The target is a ferritin/DPS domain-containing protein, a member of a family of helical bundles associated with iron storage. The site lies along neighboring helices and an adjoining loop, and the binder is an 84-residue helical miniprotein. Structures and binding outcomes here are all computed predictions, not measurements.

Target sequence: MTSTLTKSPITSTLGTAEQKAVGIVLQDALADLIDLSLLGKQAHWNVVGPHFRALHLQLDELVDAARGFVDAVAERAAALGVSPDGRLATVAATSGLPEFPTGYVADAEVVTAIVTTLDTAVRRMRERIDATDTADPVTQDLFIEITAELEKQRWMFQAQS

Starting binder: QDDLAEDLEALEELLKKIKAAASSSGKSKSDKKEIKRLIALASYDAKLLLRRAEDSSSDGSFSPDDIEFLKSILKELEEIDKKQ

Structure prediction before any mutation:
């Protein structure tokens, strides 16, 4: 019913070209992080095996971190005057993370899958850190914070392999 | 589709800014460094959009013209970068 605004109602301290370009980077990160939160819950529900309880709890810690970063990235986009898009169809079309297996997944296999996913997420985040280095150091700083946590999570999962 | 058109416009505007800055005379070292940084941002976005275009070309989200445009932008950015 209500028409969508084609021009942002929010102004930014960046120039218009930089604002829109950084917005593309932020939107790409947003899709990955939403996907990470969803596949973390998928693993949390479906892990089986002798290390079930440790992984069950640890996966929810990953999900909590990812959801916090989803909000931070979306709000950074909004603060720049770029409308964030967290819709499921957009995430499915644009996330760069590998698919998580369907059905029950053995605990060792969950560890392997999550470490592989975090490797992909970290690599992509480090590319975004480089892309925003001077153009928007405030956004870069956010990506650095996220990347540090993802690398920490990766180590904590890998230590169980 | 509307998001794609906006993204392509944003990239085109950034490329125009880079080209204007790169062709100006009397650039300082700070100016050249800023141009290289904008190239990095534009290159990231162009590569991202091209990857999406090549992944979804069969569904018609990106036209062949969009793909050629993105490839042209990347080549042009590489050439500008080498001159800085």
């Amino acid at each position: 019913m209500t028409s969508t605004l084609t021009k942002s109602p929010i102004t930014s301290t960046l120039g218009t070209a930089e604002q829109k370009a950084v917005g593309i980077v932020l939107q790409d990160a947003l899709a990955d992080l939403i996907d990470l939160s969803l596949l973390g819950k998928q693993a949390h529900w479906n892990v089986v095996g002798p290390h079930f309880r440790a992984l069950h709890l640890q996966l929810d810690e990953l999900v909590d971190a990812a959801r916090g970063f989803v909000d931070a990235v979306a709000e950074r986009a909004a603060a720049l005057g770029v409308s964030p898009d967290g819709r499921l169809a957009t995430v499915a079309a644009t996330s760069g993370l590998p698919e998580f297996p369907t059905g029950y997944v053995a605990d060792a296999e969950v560890v392997t899958a999550i470490v592989t996913t975090l490797d992909t997420a970290v690599r992509r985040m480090r590319e975004r850190i480089d892309a925003t280095d001077t153009a928007d150091p405030v956004t870069q700083d956010l990506f650095i914070e996220i990347t540090a946590e993802l690398e920490k999570q990766r180590w904590m999962f890998q230590a169980q392999s | 589709q509307d998001d794609l058109a906006e993204d392509l416009e944003a990239l085109e505007e950034l490329l125009k800014k880079i080209k204007a800055a790169a062709s100006s005379s009397g650039k300082s070292k700070s100016d050249k460094k800023e141009i290289k940084r904008l190239i990095a941002l534009a290159s990231y976005d162009a590569k991202l959009l091209l990857r999406r275009a090549e992944d979804s070309s069969s569904d018609g989200s990106f036209s062949p013209d969009d793909i050629e445009f993105l490839k042209s932008i990347l080549k042009e950015l590489e050439e500008i970068d080498k001159k800085q």

Each round makes several replacements in the reference, the best binder so far, which is initially the starting design.

Round 1 tests D7Q/L41F/S57Y. In the binder, D7 on helix 1 rests against target I24, L41 on helix 2 meets target A21 and A131, and loop residue S57 has no stable partner. Predicted binding is greatly reduced. The model finds no reliable placement for the binder, so contacts cannot explain the loss.

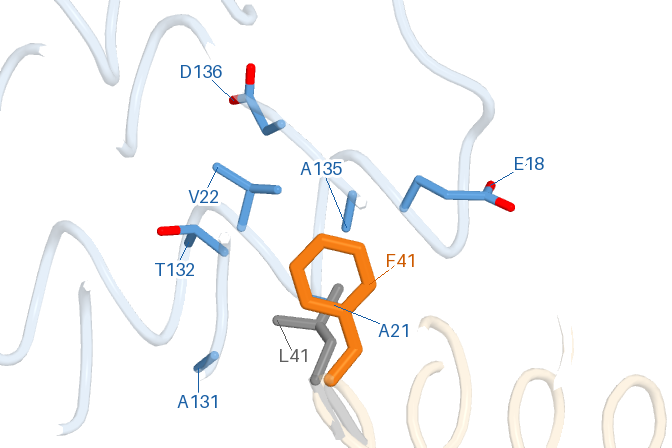
L41F near target A21, V22, A131 and A135, with the old side chain gray, the new one orange and target residues blue. Only one of the repeated predictions is pictured each time, with dashes for its possible hydrogen bonds; the discussion ignores those that don't recur across predictions.

Round 2 makes E6K/L14S/A40T, where E6 grazes target T6, L14 contacts target A17 and A40 just reaches target A131. This variant shows a large drop in predicted binding. Its placement is also uncertain, although serine at 14 plausibly gives up useful nonpolar surface.

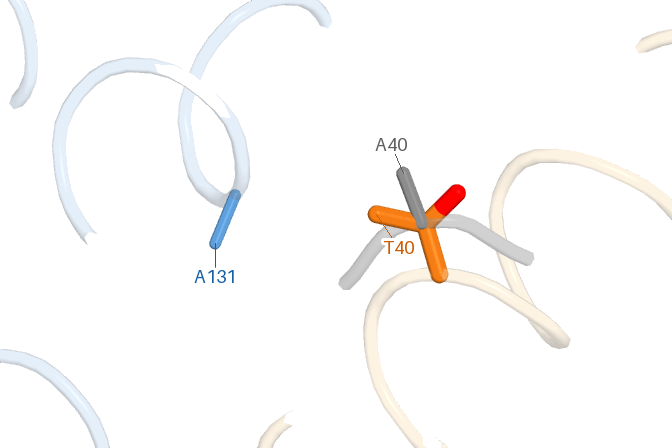
A40T beside target A131.

Round 3 combines E13P/R37M/L38I/L48F. E13 forms a salt bridge with target K20, R37 hydrogen-bonds to target T134, and L38 and L48 lie against target E18 and D28, respectively. Predicted binding is reduced. No dependable pose emerges; proline may disturb helix 1, and methionine cannot reproduce arginine's hydrogen bond.

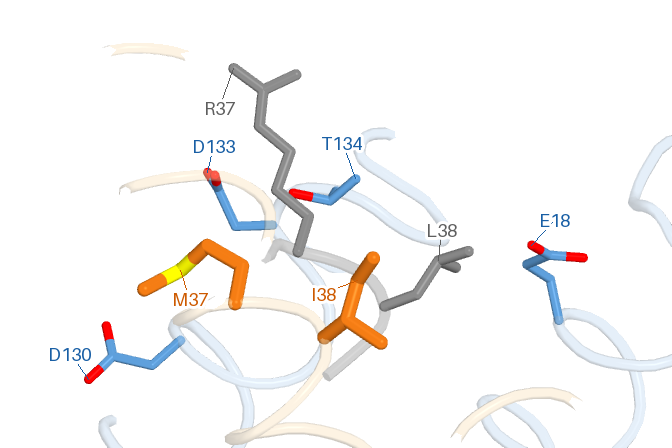
R37M and L38I with target E18, D130, D133 and T134.

Round 4 applies E13R/L14M/R52L to residues that pair with target K20, touch target A17 and pair with target D28, respectively. The result is reduced predicted binding. M14 extends to target E18, but R13 only brushes the surface, L52 keeps just its contact with target T94, and binder R37 loses its hydrogen bond. The forfeited salt bridges may outweigh the added packing.

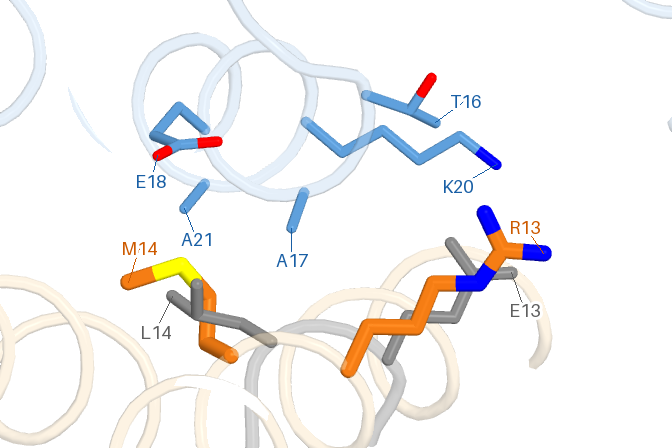
L14M and E13R with target A17, E18 and K20.

Round 5 introduces L14I/R37K/Y44L. L14 touches target A17, R37 bonds to target T134, and Y44 covers target V25, E127, R128 and A131 while hydrogen-bonding to target D28 and R128. Predicted binding is greatly improved, and this design becomes the reference. I14 keeps its contact, K37 forms a salt bridge with target D133, and L44 covers the same patch without hydrogen bonds. The new charge pair may help, but no replacement is isolated.

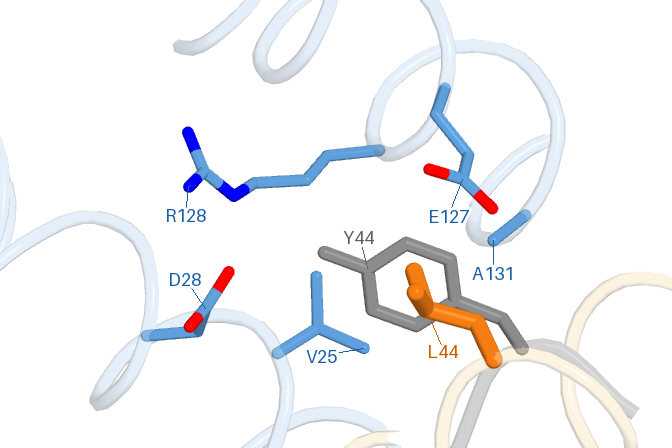
Y44L among target V25, D28, E127, R128 and A131.

In round 6, A10V/E13D/L49Y alters A10, which sits against target A17 and K20, E13, now against target A17, and L49, which skims target I24. Predicted binding falls sharply. The pose shifts: V10 meets target K20 and A21, D13 loses contact, and Y49 rests on target I24 as binder L48 leaves it. The larger side chains may disrupt a close fit.

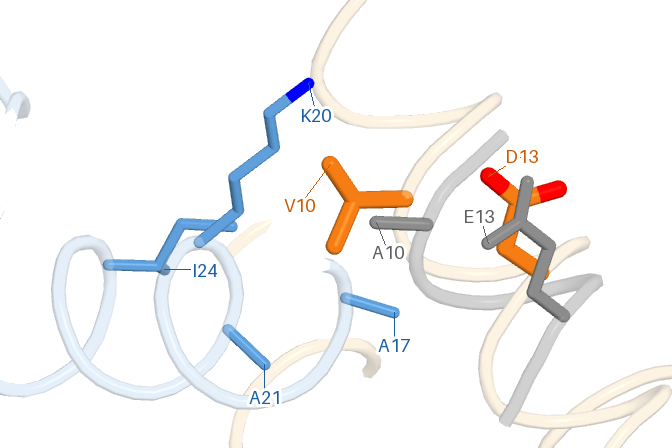
A10V and E13D near target A17, K20, A21 and I24.

Round 7 tests D45A/L48V/I67V. D45 lies against target A21 and I24, L48 against target I24 and D28, and I67 on helix 3 is away from the interface. With these replacements predicted binding is improved, and all are carried forward. A45 and V48 keep the same partners, while binder L41 moves from target A131 to V22. Alanine probably avoids the cost of burying a carboxylate against nonpolar groups.

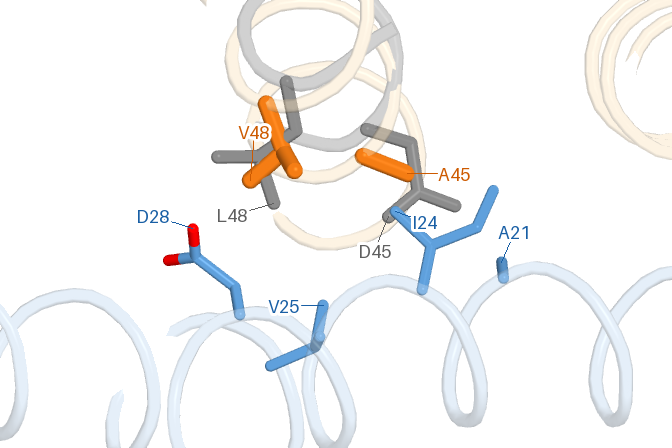
D45A and L48V facing target A21, I24, V25 and D28.

Round 8 makes K16G/L41F/L44Y. K16 has no stable partner, L41 touches target A21 and V22, and L44 spans target V25, E127, R128 and A131. Predicted binding is essentially unchanged, so the reference stays. F41 adds target A131 and A135 and Y44 covers the same patch, but binder A45 loses target A21. That loss, or glycine's weak helix preference, may offset the extra packing.

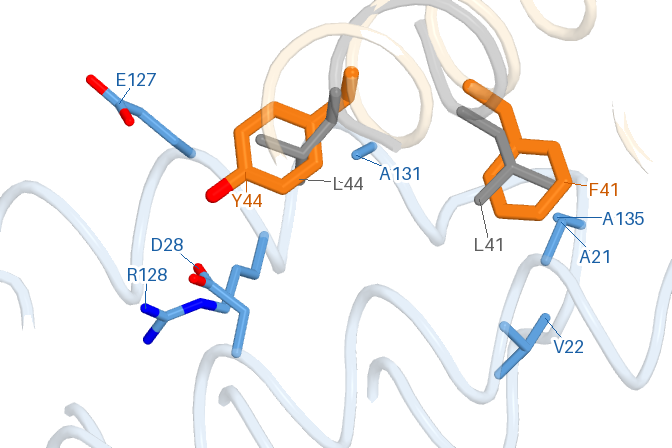
L44Y and L41F with target A21, V22, R128, A131 and A135.

Round 9 combines D7Q/I14L/K17R/A40V. D7 touches target I24, I14 touches target A17, K17 pairs with target E18, and A40 grazes target D130 and A131. Predicted binding improves, making this the reference. Q7, L14 and R17 retain their partners, V40 settles against both of its neighbors, and binder L41 regains target A131. Fuller packing at 40 and a neutral side chain beside target I24 are plausible contributors.

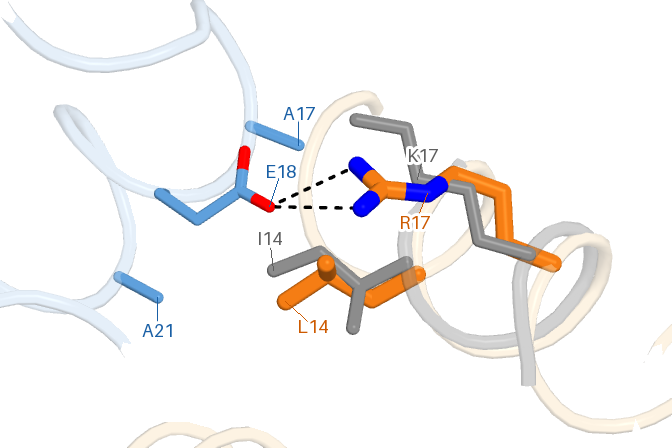
I14L and K17R beside target A17, E18 and A21.

Round 10 applies L38M/L44F/L49Q/R52E. L38 has no steady partner, L44 meets target V25, R128 and A131, L49 meets target I24, and R52 meets target T94. Predicted binding is reduced. F44 additionally reaches target D28 and E127 and the other contacts persist, leaving no obvious cause. Polar Q49 may suit target I24 poorly, and E52 adds negative charge in the vicinity of target D28.

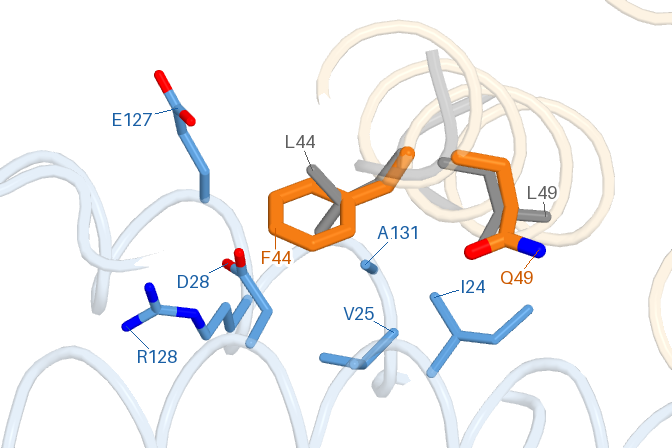
L44F and L49Q with target I24, V25, D28, E127 and R128.

Round 11 introduces R17A/L41R/D55H. R17 pairs with target E18, L41 sits among target A21, V22 and A131, and D55 brushes target A93. A large reduction in predicted binding follows. A17 of the binder loses the salt bridge, H55 stays peripheral, and R41 leaves target V22 while bonding to the backbone of target A131 and D133. These bonds probably cannot repay the lost charge pair and the placement of a charge in a nonpolar patch.

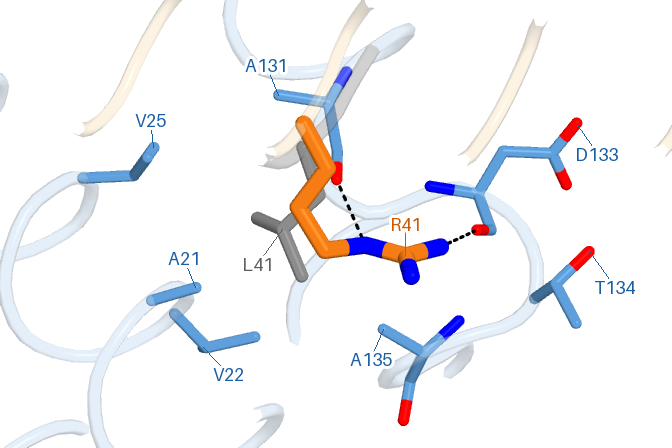
L41R among target A21, V22, A131, D133 and A135.

Round 12 tests E13P/V40M/L44I/R51H. E13 touches target A17, V40 touches target D130 and A131, and L44 touches target V25, R128 and A131. R51 pairs with target D28 and bonds to the backbone of target T94. Predicted binding is greatly reduced. M40 keeps its partners, but P13 nearly disengages, I44 loses target V25 and R128, and H51 makes neither polar interaction. These losses and helix strain from proline could all contribute.

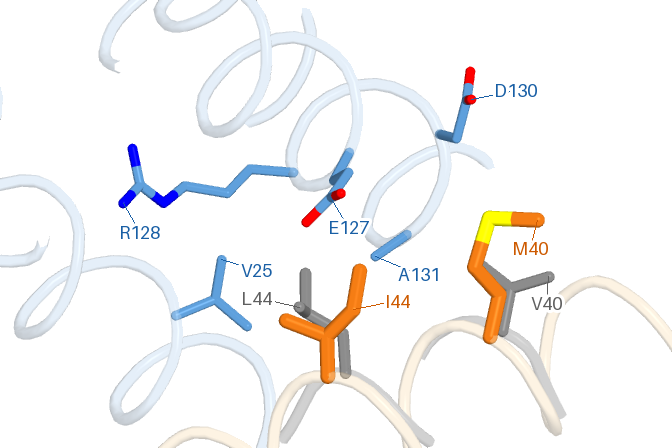
L44I and V40M with target V25, R128, D130 and A131.

Round 13 makes L41F/S57Y/S58F. L41 contacts target A21, V22 and A131, while both loop serines lack stable partners. Predicted binding is improved, and the variant becomes the reference. F41 adds target E18 and A135, Y57 lies across target A89, T90 and A93, and F58 covers target T94. The aromatic rings likely help by extending the interface. D7Q, L41F and S57Y, all from round 1, are now present together, suggesting that their effect depends on the surrounding sequence.

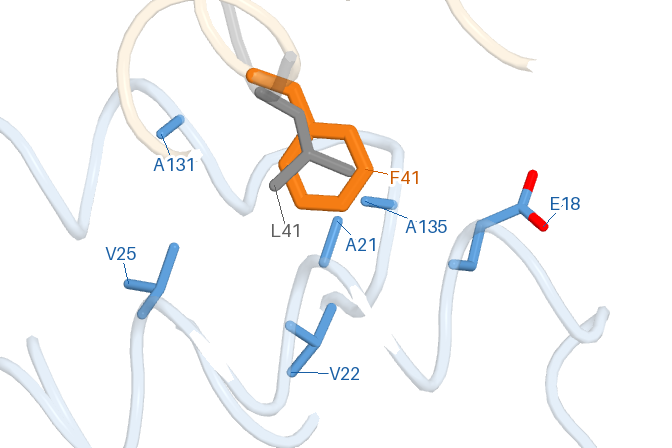
L41F with target E18, A21, V22, A131 and A135.

In round 14, L44Y/E68Q/K83A changes L44, which lies against target V25, R128 and A131, and two helix 3 residues outside the interface. This leaves predicted binding about unchanged, and the reference stands. Y44 recovers its hydrogen bonds to target D28 and R128, which may only balance the cost of shedding water. The near tie also cautions against crediting round 5 to Y44L alone.

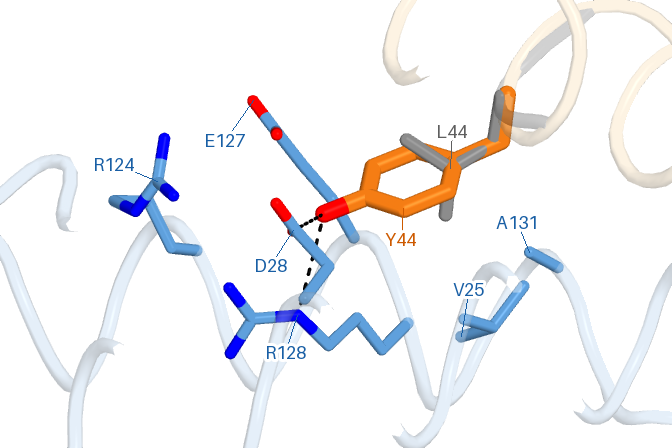
L44Y with target V25, D28, E127, R128 and A131.

Round 15 combines V40E/L49V/Y57F. V40 contacts target D130 and A131, L49 contacts target I24, and Y57 covers target A89, T90 and A93. Predicted binding declines. V49 keeps its partner, but E40 makes only glancing contact and F57 loses target T90. Repulsion from target D130 and the missing tyrosine hydroxyl are both possible causes.

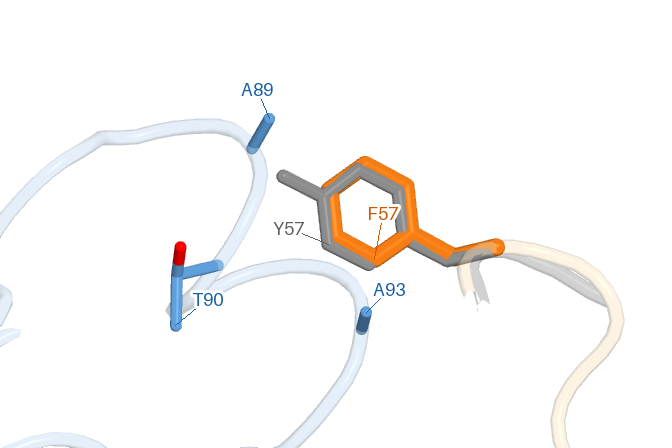
Y57F beside target A89, T90 and A93.

Round 16 applies E6R/K37R/A45D/R51Q. E6 pairs with target K20, K37 pairs with target D133, A45 fits against target A21 and I24, and R51 now lies near the like-charged target R124. Predicted binding is much reduced. The binder adopts a different pose, with R6 at target D133, R37 at target D28 and E127, D45 at target T134 and Q51 at target A17. Reversing the charge at 6 and restoring one at 45 may disfavor the earlier arrangement.

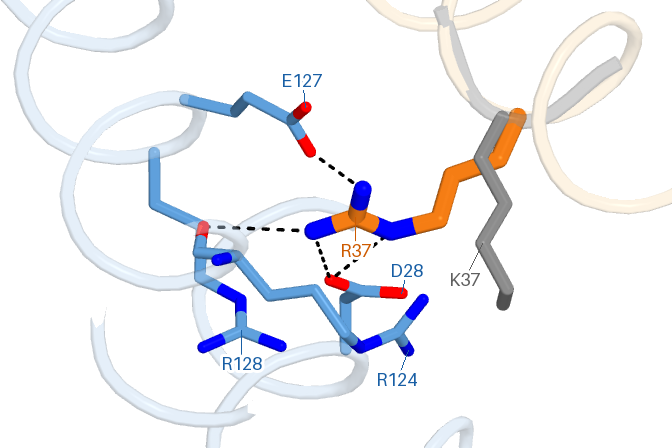
K37R with target D28, R124, E127 and R128, the old binder overlaid on the new pose.

Round 17 introduces L14F/E34S/L44W/V48K. L14 touches target A17, E34 hydrogen-bonds to target T134, L44 meets target V25, R128 and A131, and V48 meets target I24 and D28. Predicted binding drops substantially. F14 and W44 reach more residues, but S34 disengages, and K48 gives up target I24 to pair with target D28, close to the positive target R124. Binder V40, F41 and A45 each lose contact with part of the site, suggesting that the added bulk pries the helices apart.

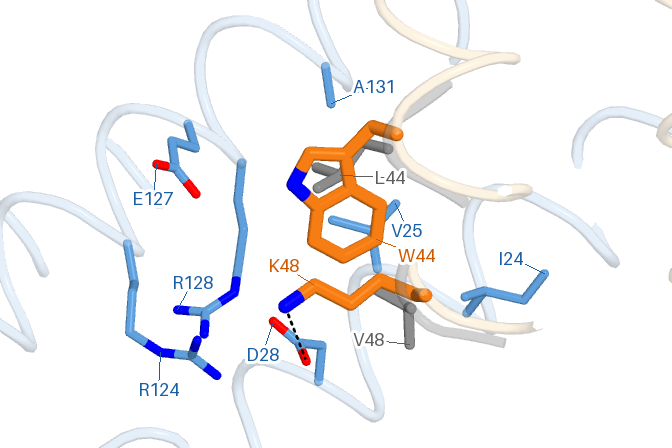
L44W and V48K with target I24, V25, D28, R124 and R128.

The best design comes from round 13, with predicted binding greatly improved over the start and a confidently modelled interface.

Final binder: QDDLAEQLEALEELLKRIKAAASSSGKSKSDKKEIKKLIVFASLAAKVLLRRAEDSYFDGSFSPDDVEFLKSILKELEEIDKKQ

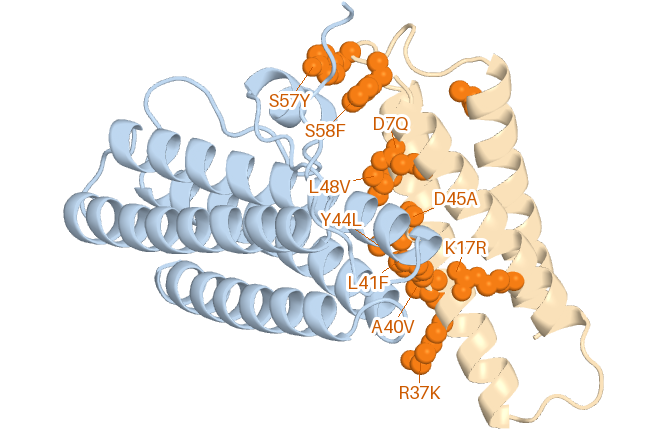
The final complex, with the target pale blue, the binder pale orange and side chains that differ from the start as orange spheres.

The predictions favor a closely fitted nonpolar center on binder helix 2: valine at 40 against target D130 and A131, phenylalanine at 41 over target A21, V22, A131 and A135, and leucine or tyrosine at 44 over target V25 and R128. Small A45 and V48, together with L49, cover target I24. On helix 1, the favored designs keep alanine at 10 and leucine at 14 against target A17, and neutral glutamine at 7 beside target I24. Complementary charges flank this center, with binder E6, R17 and K37 facing target K20, E18 and D133, while aromatic loop residues 57 and 58 extend the interface over target A89 to T94.

The predictions disfavor variants with charge at 40, 41, 45 or 48, proline at 13, extra bulk at 10, or tryptophan at 44. Because replacements are tested in groups, these preferences describe combinations more securely than single positions.